Nanobody mutants against ribosomal protein bS6

The target is small ribosomal subunit protein bS6 from the Patescibacteria group: MIYSQSDMKYELITVLPGDTTPAKKKSATAKIEKIVNILEGKIDKVNDWGKKELAYPIKKNNSGVFLIFDLELSAKAAKELLSKLRIEEELIRHLLIKQR

The starting binder is a nanobody, numbered sequentially along its chain: QVQLQESGGGLVQAGGSLRLSCAASGNTSSIDGIGWYRQAPGKEREFVAGIFLGAIVYADSVKGRFTISRDNAKNTVYLQMNSLKPEDTAVYYCAAVLEGETDLYWGQGTQVTVSS

In silico complex, binder last:
């Protein structure tokens, strides 16, 4: 019996502009969740790290709202997720970290 | 490629303090995230504190007790651990992720043991 699915644990760190409203935050979260679901990934947890001051401006923002998604993705899904996130205008940065 | 070397671990009584260091070498200019994880015996490795995309972030369990800082001239990240509890006993790992990559680079780990 084979239990392996090639899925690995990932942590996705997303940064929205510091002036992001609660409605925009909820919309961005839902959009990312939809993308992960389409890619057949699993969302284990969504953590809201809140608004943080940035050590340097990102796209003219001096603060950011950090949302962290604990995910299970195949290697293919992880690559496709990164590709889709690069064109998401509401994110000022993102960072996908493979866990061991 | 980046290499990470931790130091500063040891044995300390509850309520005490330790300062961990993580010296980075190699492609340090491309680091997008760097921070600390820990793993207690029989448990999964967990995030402690980090500097990601210019923001300092702490796990709830250490907020107010631990302080992360960075010395860019020395390419070194520090974890000042105050008010240590037996529950903080773990191997502490420095980890970094480079721009455009997803895999973490890991140090060897440093043991922190907090006795009651």

All complexes described here are computer models, and the binding outcomes are predicted from them rather than measured.

The first mutant changes glycine 54 to alanine in CDR2 and leucine 104 to histidine in CDR3. It outperforms the starting sequence in silico and becomes the parent sequence. Gly54 only grazes the target, whereas Ala54 packs against the target's Leu54, Ala55 and Tyr56 loop and forms a backbone hydrogen bond with target Ala55. His104 largely gives up leucine's contact with target Ile97. The pose also shifts, bringing binder Leu53 onto target Ile13, Val15 and Leu95. The new CDR2 contacts plausibly explain the gain, but neither mutation is tested alone.

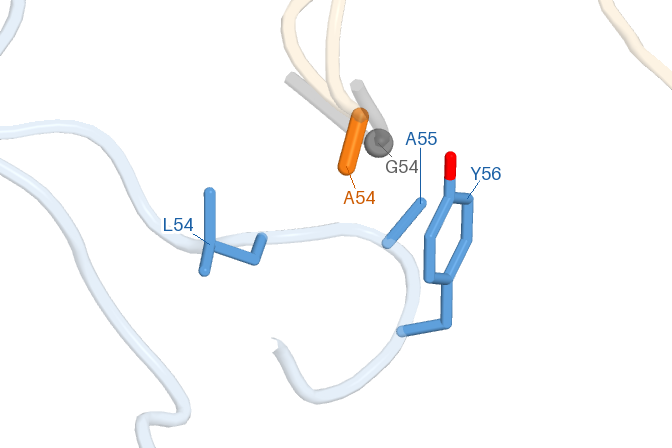
Glycine 54 to alanine beside target Leu54, Ala55 and Tyr56, with the old side chain in gray, the new in orange and target residues in blue. In every panel, a dashed line is a polar contact in that particular model; a bond that most other predictions lack is treated as absent in the text.

Mutating leucine 53 to methionine in CDR2 sharply reduces predicted binding. In the parent sequence, Leu53 rests on a largely hydrophobic strand surface formed by target Ile13, Val15, Arg93, His94 and Leu95. The mutant has no reliable pose. Methionine is also hydrophobic, so its greater length may be the difficulty.

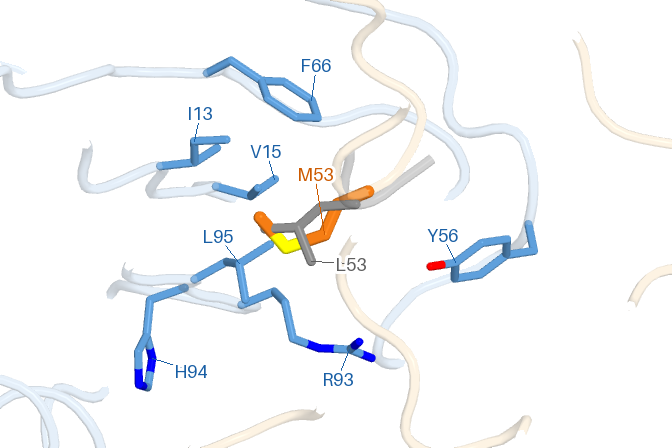
Leucine 53 to methionine, with target Ile13, Val15, Arg93 and Leu95.

With threonine 102 to serine in CDR3, the nanobody is less likely to bind, by the model. Both residues pack against target Tyr10 and Leu96 and make a backbone hydrogen bond with target Lys98, so the contacts do not explain the loss. Threonine's extra methyl group may improve the fit or favor an extended backbone.

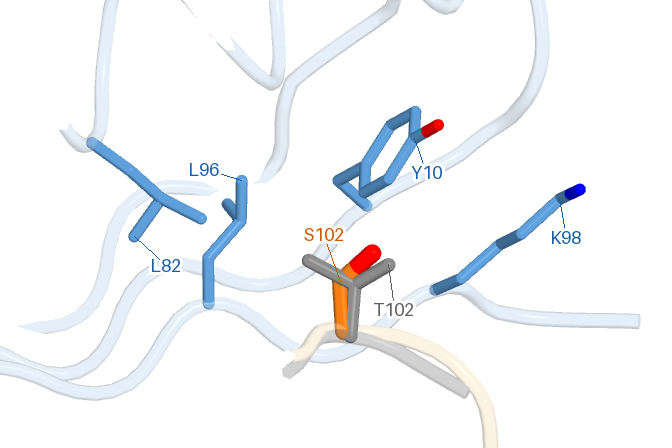
Threonine 102 to serine, with target Tyr10, Leu96 and Lys98.

Leucine 53 to valine underperforms badly in silico. The model finds no dependable placement for the complex, leaving nothing to compare with leucine's contacts. Valine branches right next to the backbone, a shape that may suit this spot poorly.

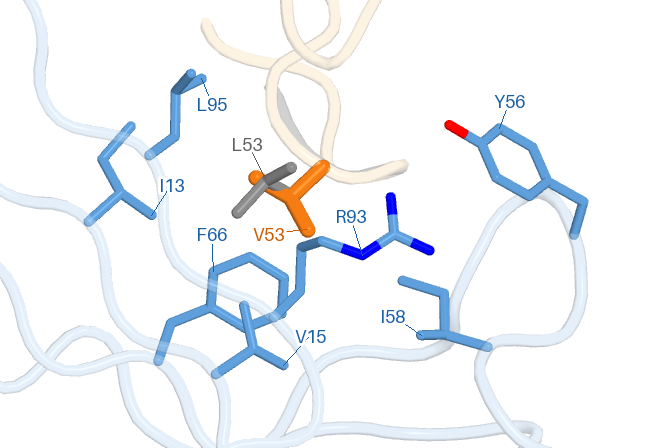
Leucine 53 to valine, near target Ile13, Val15, Arg93 and Leu95.

The next mutant takes leucine 53 to tyrosine, and predicted binding is greatly reduced. Again the pose is uncertain. A rigid aromatic ring may be too bulky for the space that leucine occupies over target Val15 and Leu95.

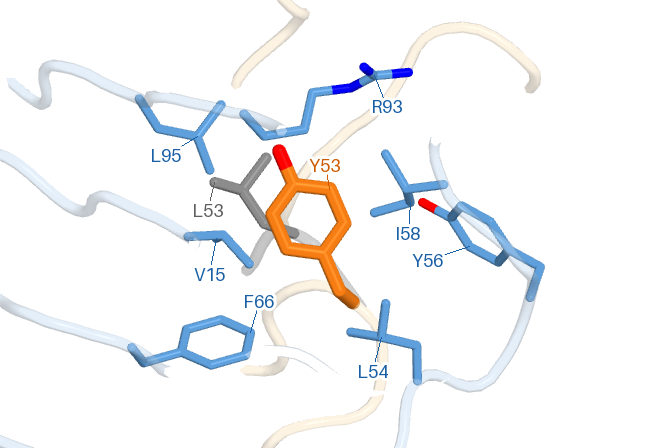
Leucine 53 to tyrosine, near target Val15, Tyr56, Arg93 and Leu95.

Combining leucine 53 to valine with isoleucine 56 to methionine, both in CDR2, gives a mutant that underperforms the parent sequence in silico. Val53 keeps target Val15 and Arg93 but loses Ile13, His94 and Leu95, the last of which binder Phe52 picks up. Neither side chain at binder position 56 makes a consistent contact. The drop is milder than with valine alone, so Met56 may help indirectly, though the contacts do not show how.

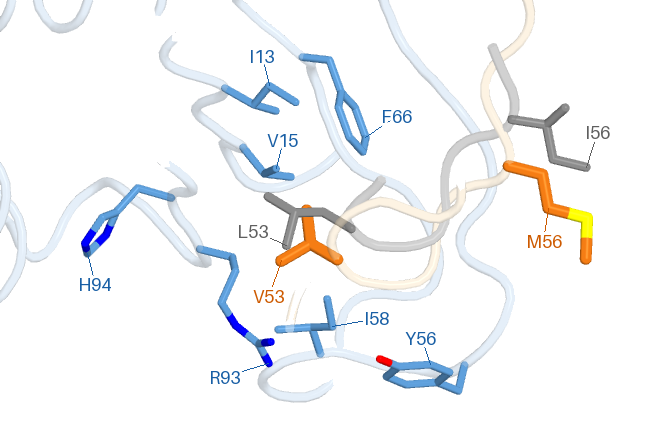
Leucine 53 to valine and isoleucine 56 to methionine, with target Ile13, Val15 and Arg93.

Changing aspartate 103 to threonine in CDR3 makes the nanobody much less likely to bind, by the model. Asp103 forms a salt bridge with target Lys98, which neutral threonine cannot reproduce, and the mutant lacks a trustworthy pose. The charge pair probably helps hold CDR3 along this strand.

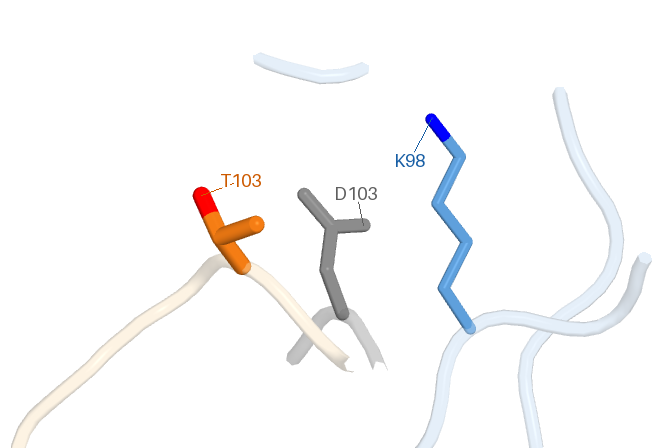
Aspartate 103 to threonine, beside target Lys98.

For glycine 100 to serine, also in CDR3, predicted binding is strongly reduced. Gly100 only brushes Leu82 in a target helix, yet the mutant cannot be placed with confidence. So faint a contact explains little. The loop may need a backbone conformation that glycine adopts more easily than other residues.

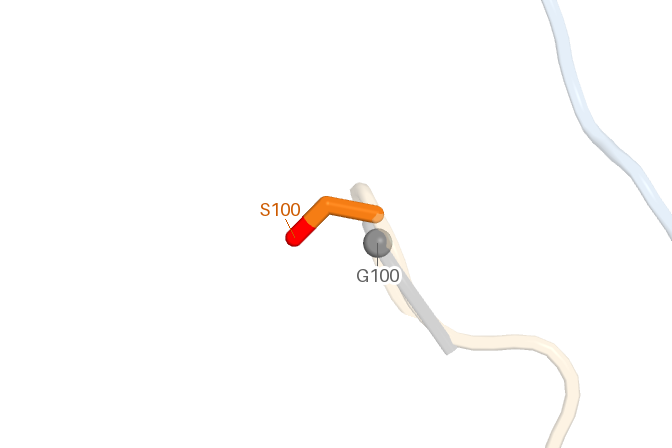
Glycine 100 to serine, overlaid on the parent sequence's pose, with no target residue near enough to draw.

A CDR3 double mutant, glycine 100 to isoleucine with histidine 104 to tyrosine, underperforms by a wide margin in silico. Both original residues touch the target only lightly, His104 at Ile97 and Lys98, and no reliable complex emerges. Losing the glycine could be enough, given the serine result, so the effect of Tyr104 remains unknown.

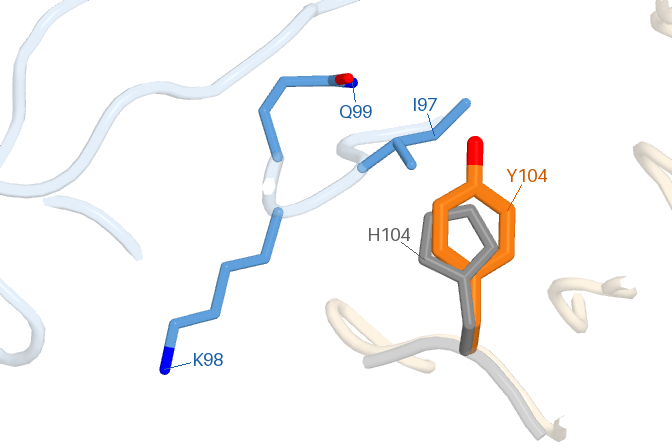
Histidine 104 to tyrosine, near target Ile97, Lys98 and Gln99.

When CDR2 carries phenylalanine 52 to lysine, predicted binding is improved, and this mutant becomes the parent sequence. Lys52 retains phenylalanine's packing against target Ile13 and Ile97 and adds a salt bridge with target Glu11. Lysine seems to suit this mixed surface because its hydrocarbon stem can lie on the isoleucines while its charged tip reaches the acid.

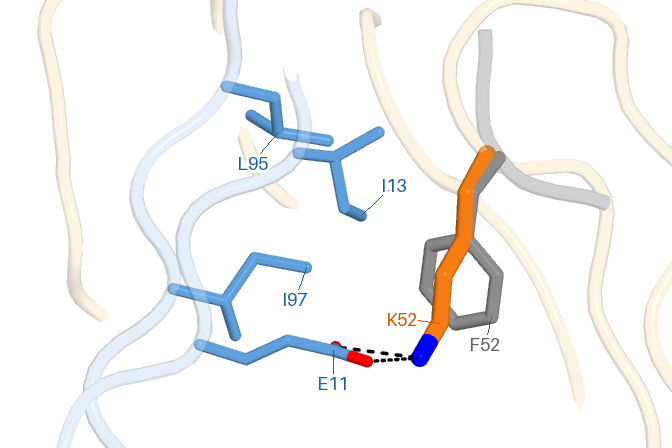
Phenylalanine 52 to lysine, with target Glu11, Ile13 and Ile97.

Alanine 54 to leucine leaves the nanobody less likely to bind, by the model. In the current parent sequence, Ala54 packs against target Leu54, Ala55, Tyr56 and Ile58, with backbone hydrogen bonds to target Ala55 and Tyr56. Leucine keeps only the packing on target Leu54 and Tyr56, and a new contact between binder Trp106 and target Arg100 does not compensate. The larger side chain probably holds the two backbones apart.

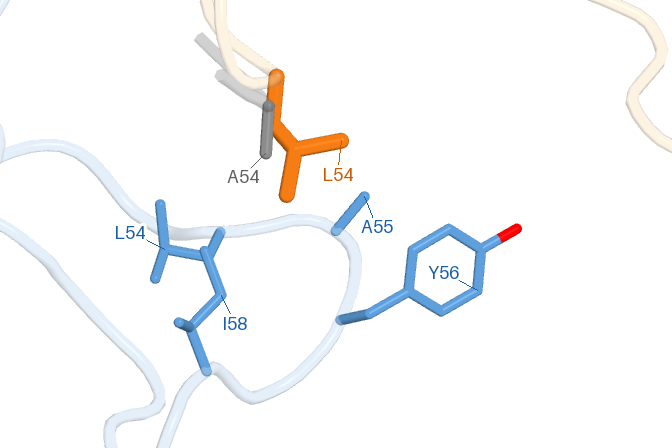
Alanine 54 to leucine, against target Leu54, Ala55, Tyr56 and Ile58.

With alanine 54 to valine, predicted binding is severely reduced. Val54 contacts target Leu54, Tyr56 and Phe66, but both hydrogen bonds disappear, and neighboring binder Leu53 comes away from target Ile13 and Val15. Branching close to the backbone appears to disturb more of CDR2 than the leucine substitution does.

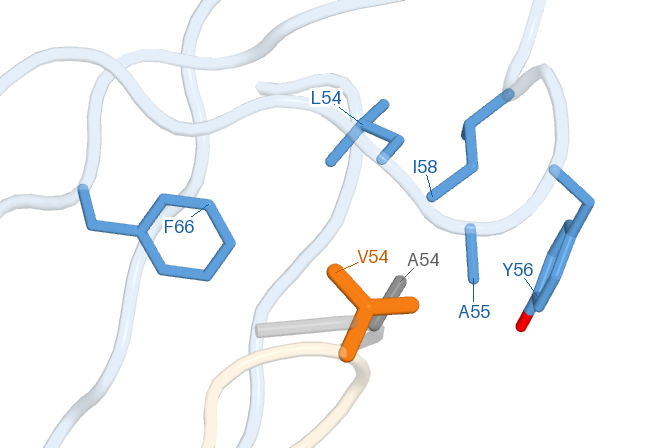
Alanine 54 to valine, with target Leu54, Ala55, Tyr56 and Phe66.

The lysine 52 to asparagine mutant is far less likely to bind, by the model. It has no convincing pose. Short, polar and uncharged, asparagine presumably offers neither the salt bridge to target Glu11 nor the cover for target Ile13 and Ile97 that lysine and phenylalanine both supply.

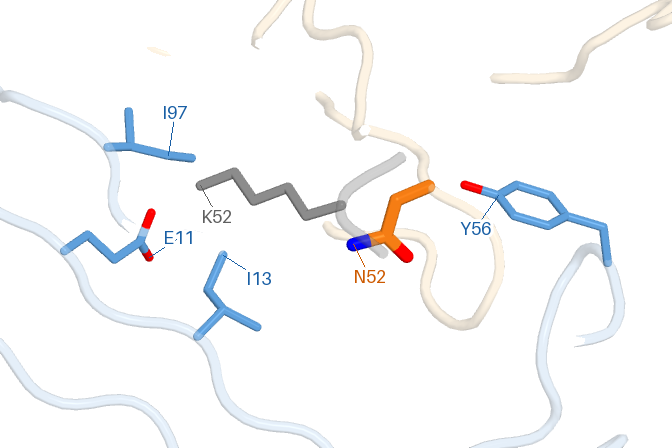
Lysine 52 to asparagine, overlaid on the parent sequence's pose, near target Glu11, Ile13 and Ile97.

Leucine 53 to alanine outperforms the parent sequence in silico and is carried forward. Leucine's packing gives way to light contacts spread over target Ile13, Val15, Leu54, Tyr56, Ile58, Phe66, Arg93 and Leu95. Direct contact therefore does not explain the gain. A small side chain may let CDR2 settle between the target's strands and loop, which methionine, valine and tyrosine might hinder, although those were tested before Lys52 was introduced.

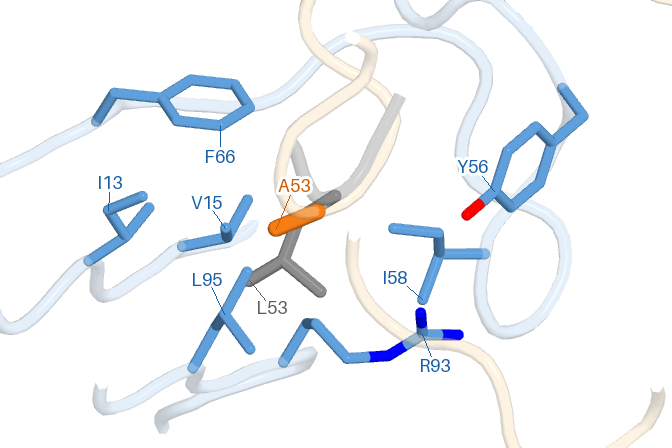
Leucine 53 to alanine, among target Ile13, Val15, Tyr56, Phe66, Arg93 and Leu95.

Aspartate 32 to leucine in CDR1, together with isoleucine 56 to leucine in CDR2, improves predicted binding and yields a new parent sequence. Leu32 trades aspartate's salt bridge with target Arg93 for packing against that residue, and still contacts target Leu95. Binder Leu56 only skims target Lys52 and Ala55, where isoleucine packed against the latter. A nonpolar side chain may better suit Leu95 and the arginine's stem, but the two mutations cannot be credited separately.

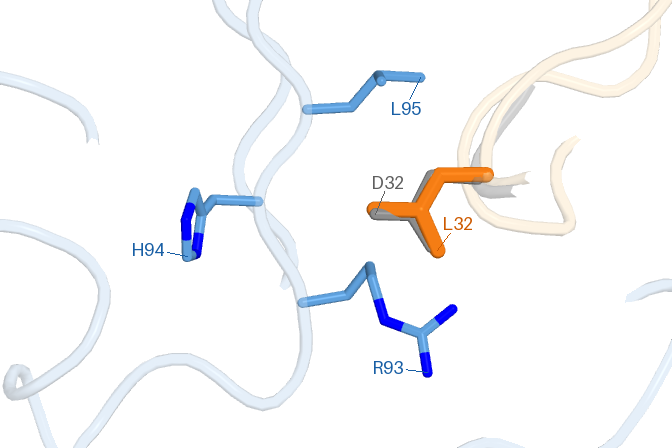
Aspartate 32 to leucine, with target Arg93, His94 and Leu95.

Pairing alanine 55 to valine in CDR2 with threonine 102 to isoleucine in CDR3 greatly reduces predicted binding. Binder Val55 packs against target Phe66 as alanine does. Ile102 keeps target Tyr10 and Leu96 and reaches Ala78, Lys79 and Leu82, but loses the backbone hydrogen bond with target Lys98. The added bulk may draw CDR3 away from the strand, though Val55 could also contribute.

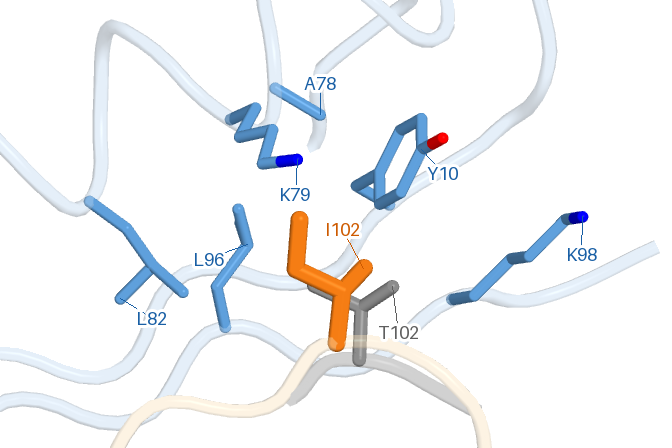
Threonine 102 to isoleucine, with target Tyr10, Ala78, Lys79, Leu82, Leu96 and Lys98.

The best design overall carries Leu32, Lys52, Ala53, Ala54, Leu56 and His104. It far outperforms the starting nanobody in silico, and its interface is modeled with confidence. Its sequence is: QVQLQESGGGLVQAGGSLRLSCAASGNTSSILGIGWYRQAPGKEREFVAGIKAAALVYADSVKGRFTISRDNAKNTVYLQMNSLKPEDTAVYYCAAVLEGETDHYWGQGTQVTVSS

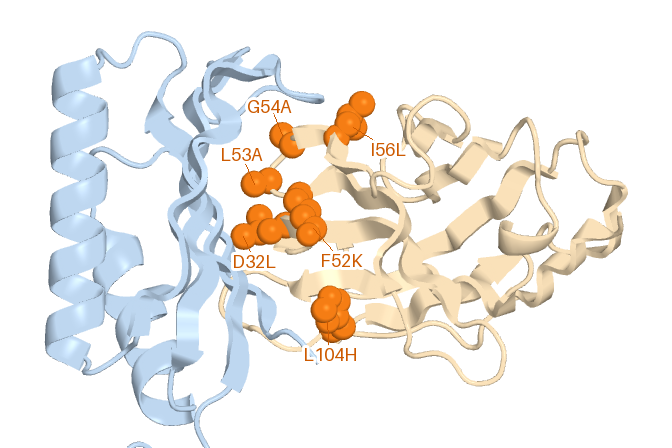
The whole final complex, with the target in pale blue, the binder in pale orange and side chains that differ from the start as orange spheres.

Against this target, the predictions favor a CDR2 with a long, positively charged side chain at binder position 52, covering target Ile13 and Ile97 while pairing with Glu11. They favor alanine at binder positions 53 and 54, the latter close enough for a backbone hydrogen bond with target Ala55. Nonpolar contacts complete this face, with binder Ala55 on target Phe66, Val57 on Trp49, and Val97 on Leu95 and Ile97. Leucine fits at binder position 32, though its evidence comes from a double mutant. In CDR3, the models prefer glycine at 100, threonine at 102 and aspartate at 103, with the last two holding target Lys98 through a backbone hydrogen bond and a salt bridge. The predictions argue against a short polar residue at binder position 52, methionine, valine or tyrosine at 53, larger side chains at 54, and added hydrophobic contact that comes at the cost of backbone hydrogen bonds.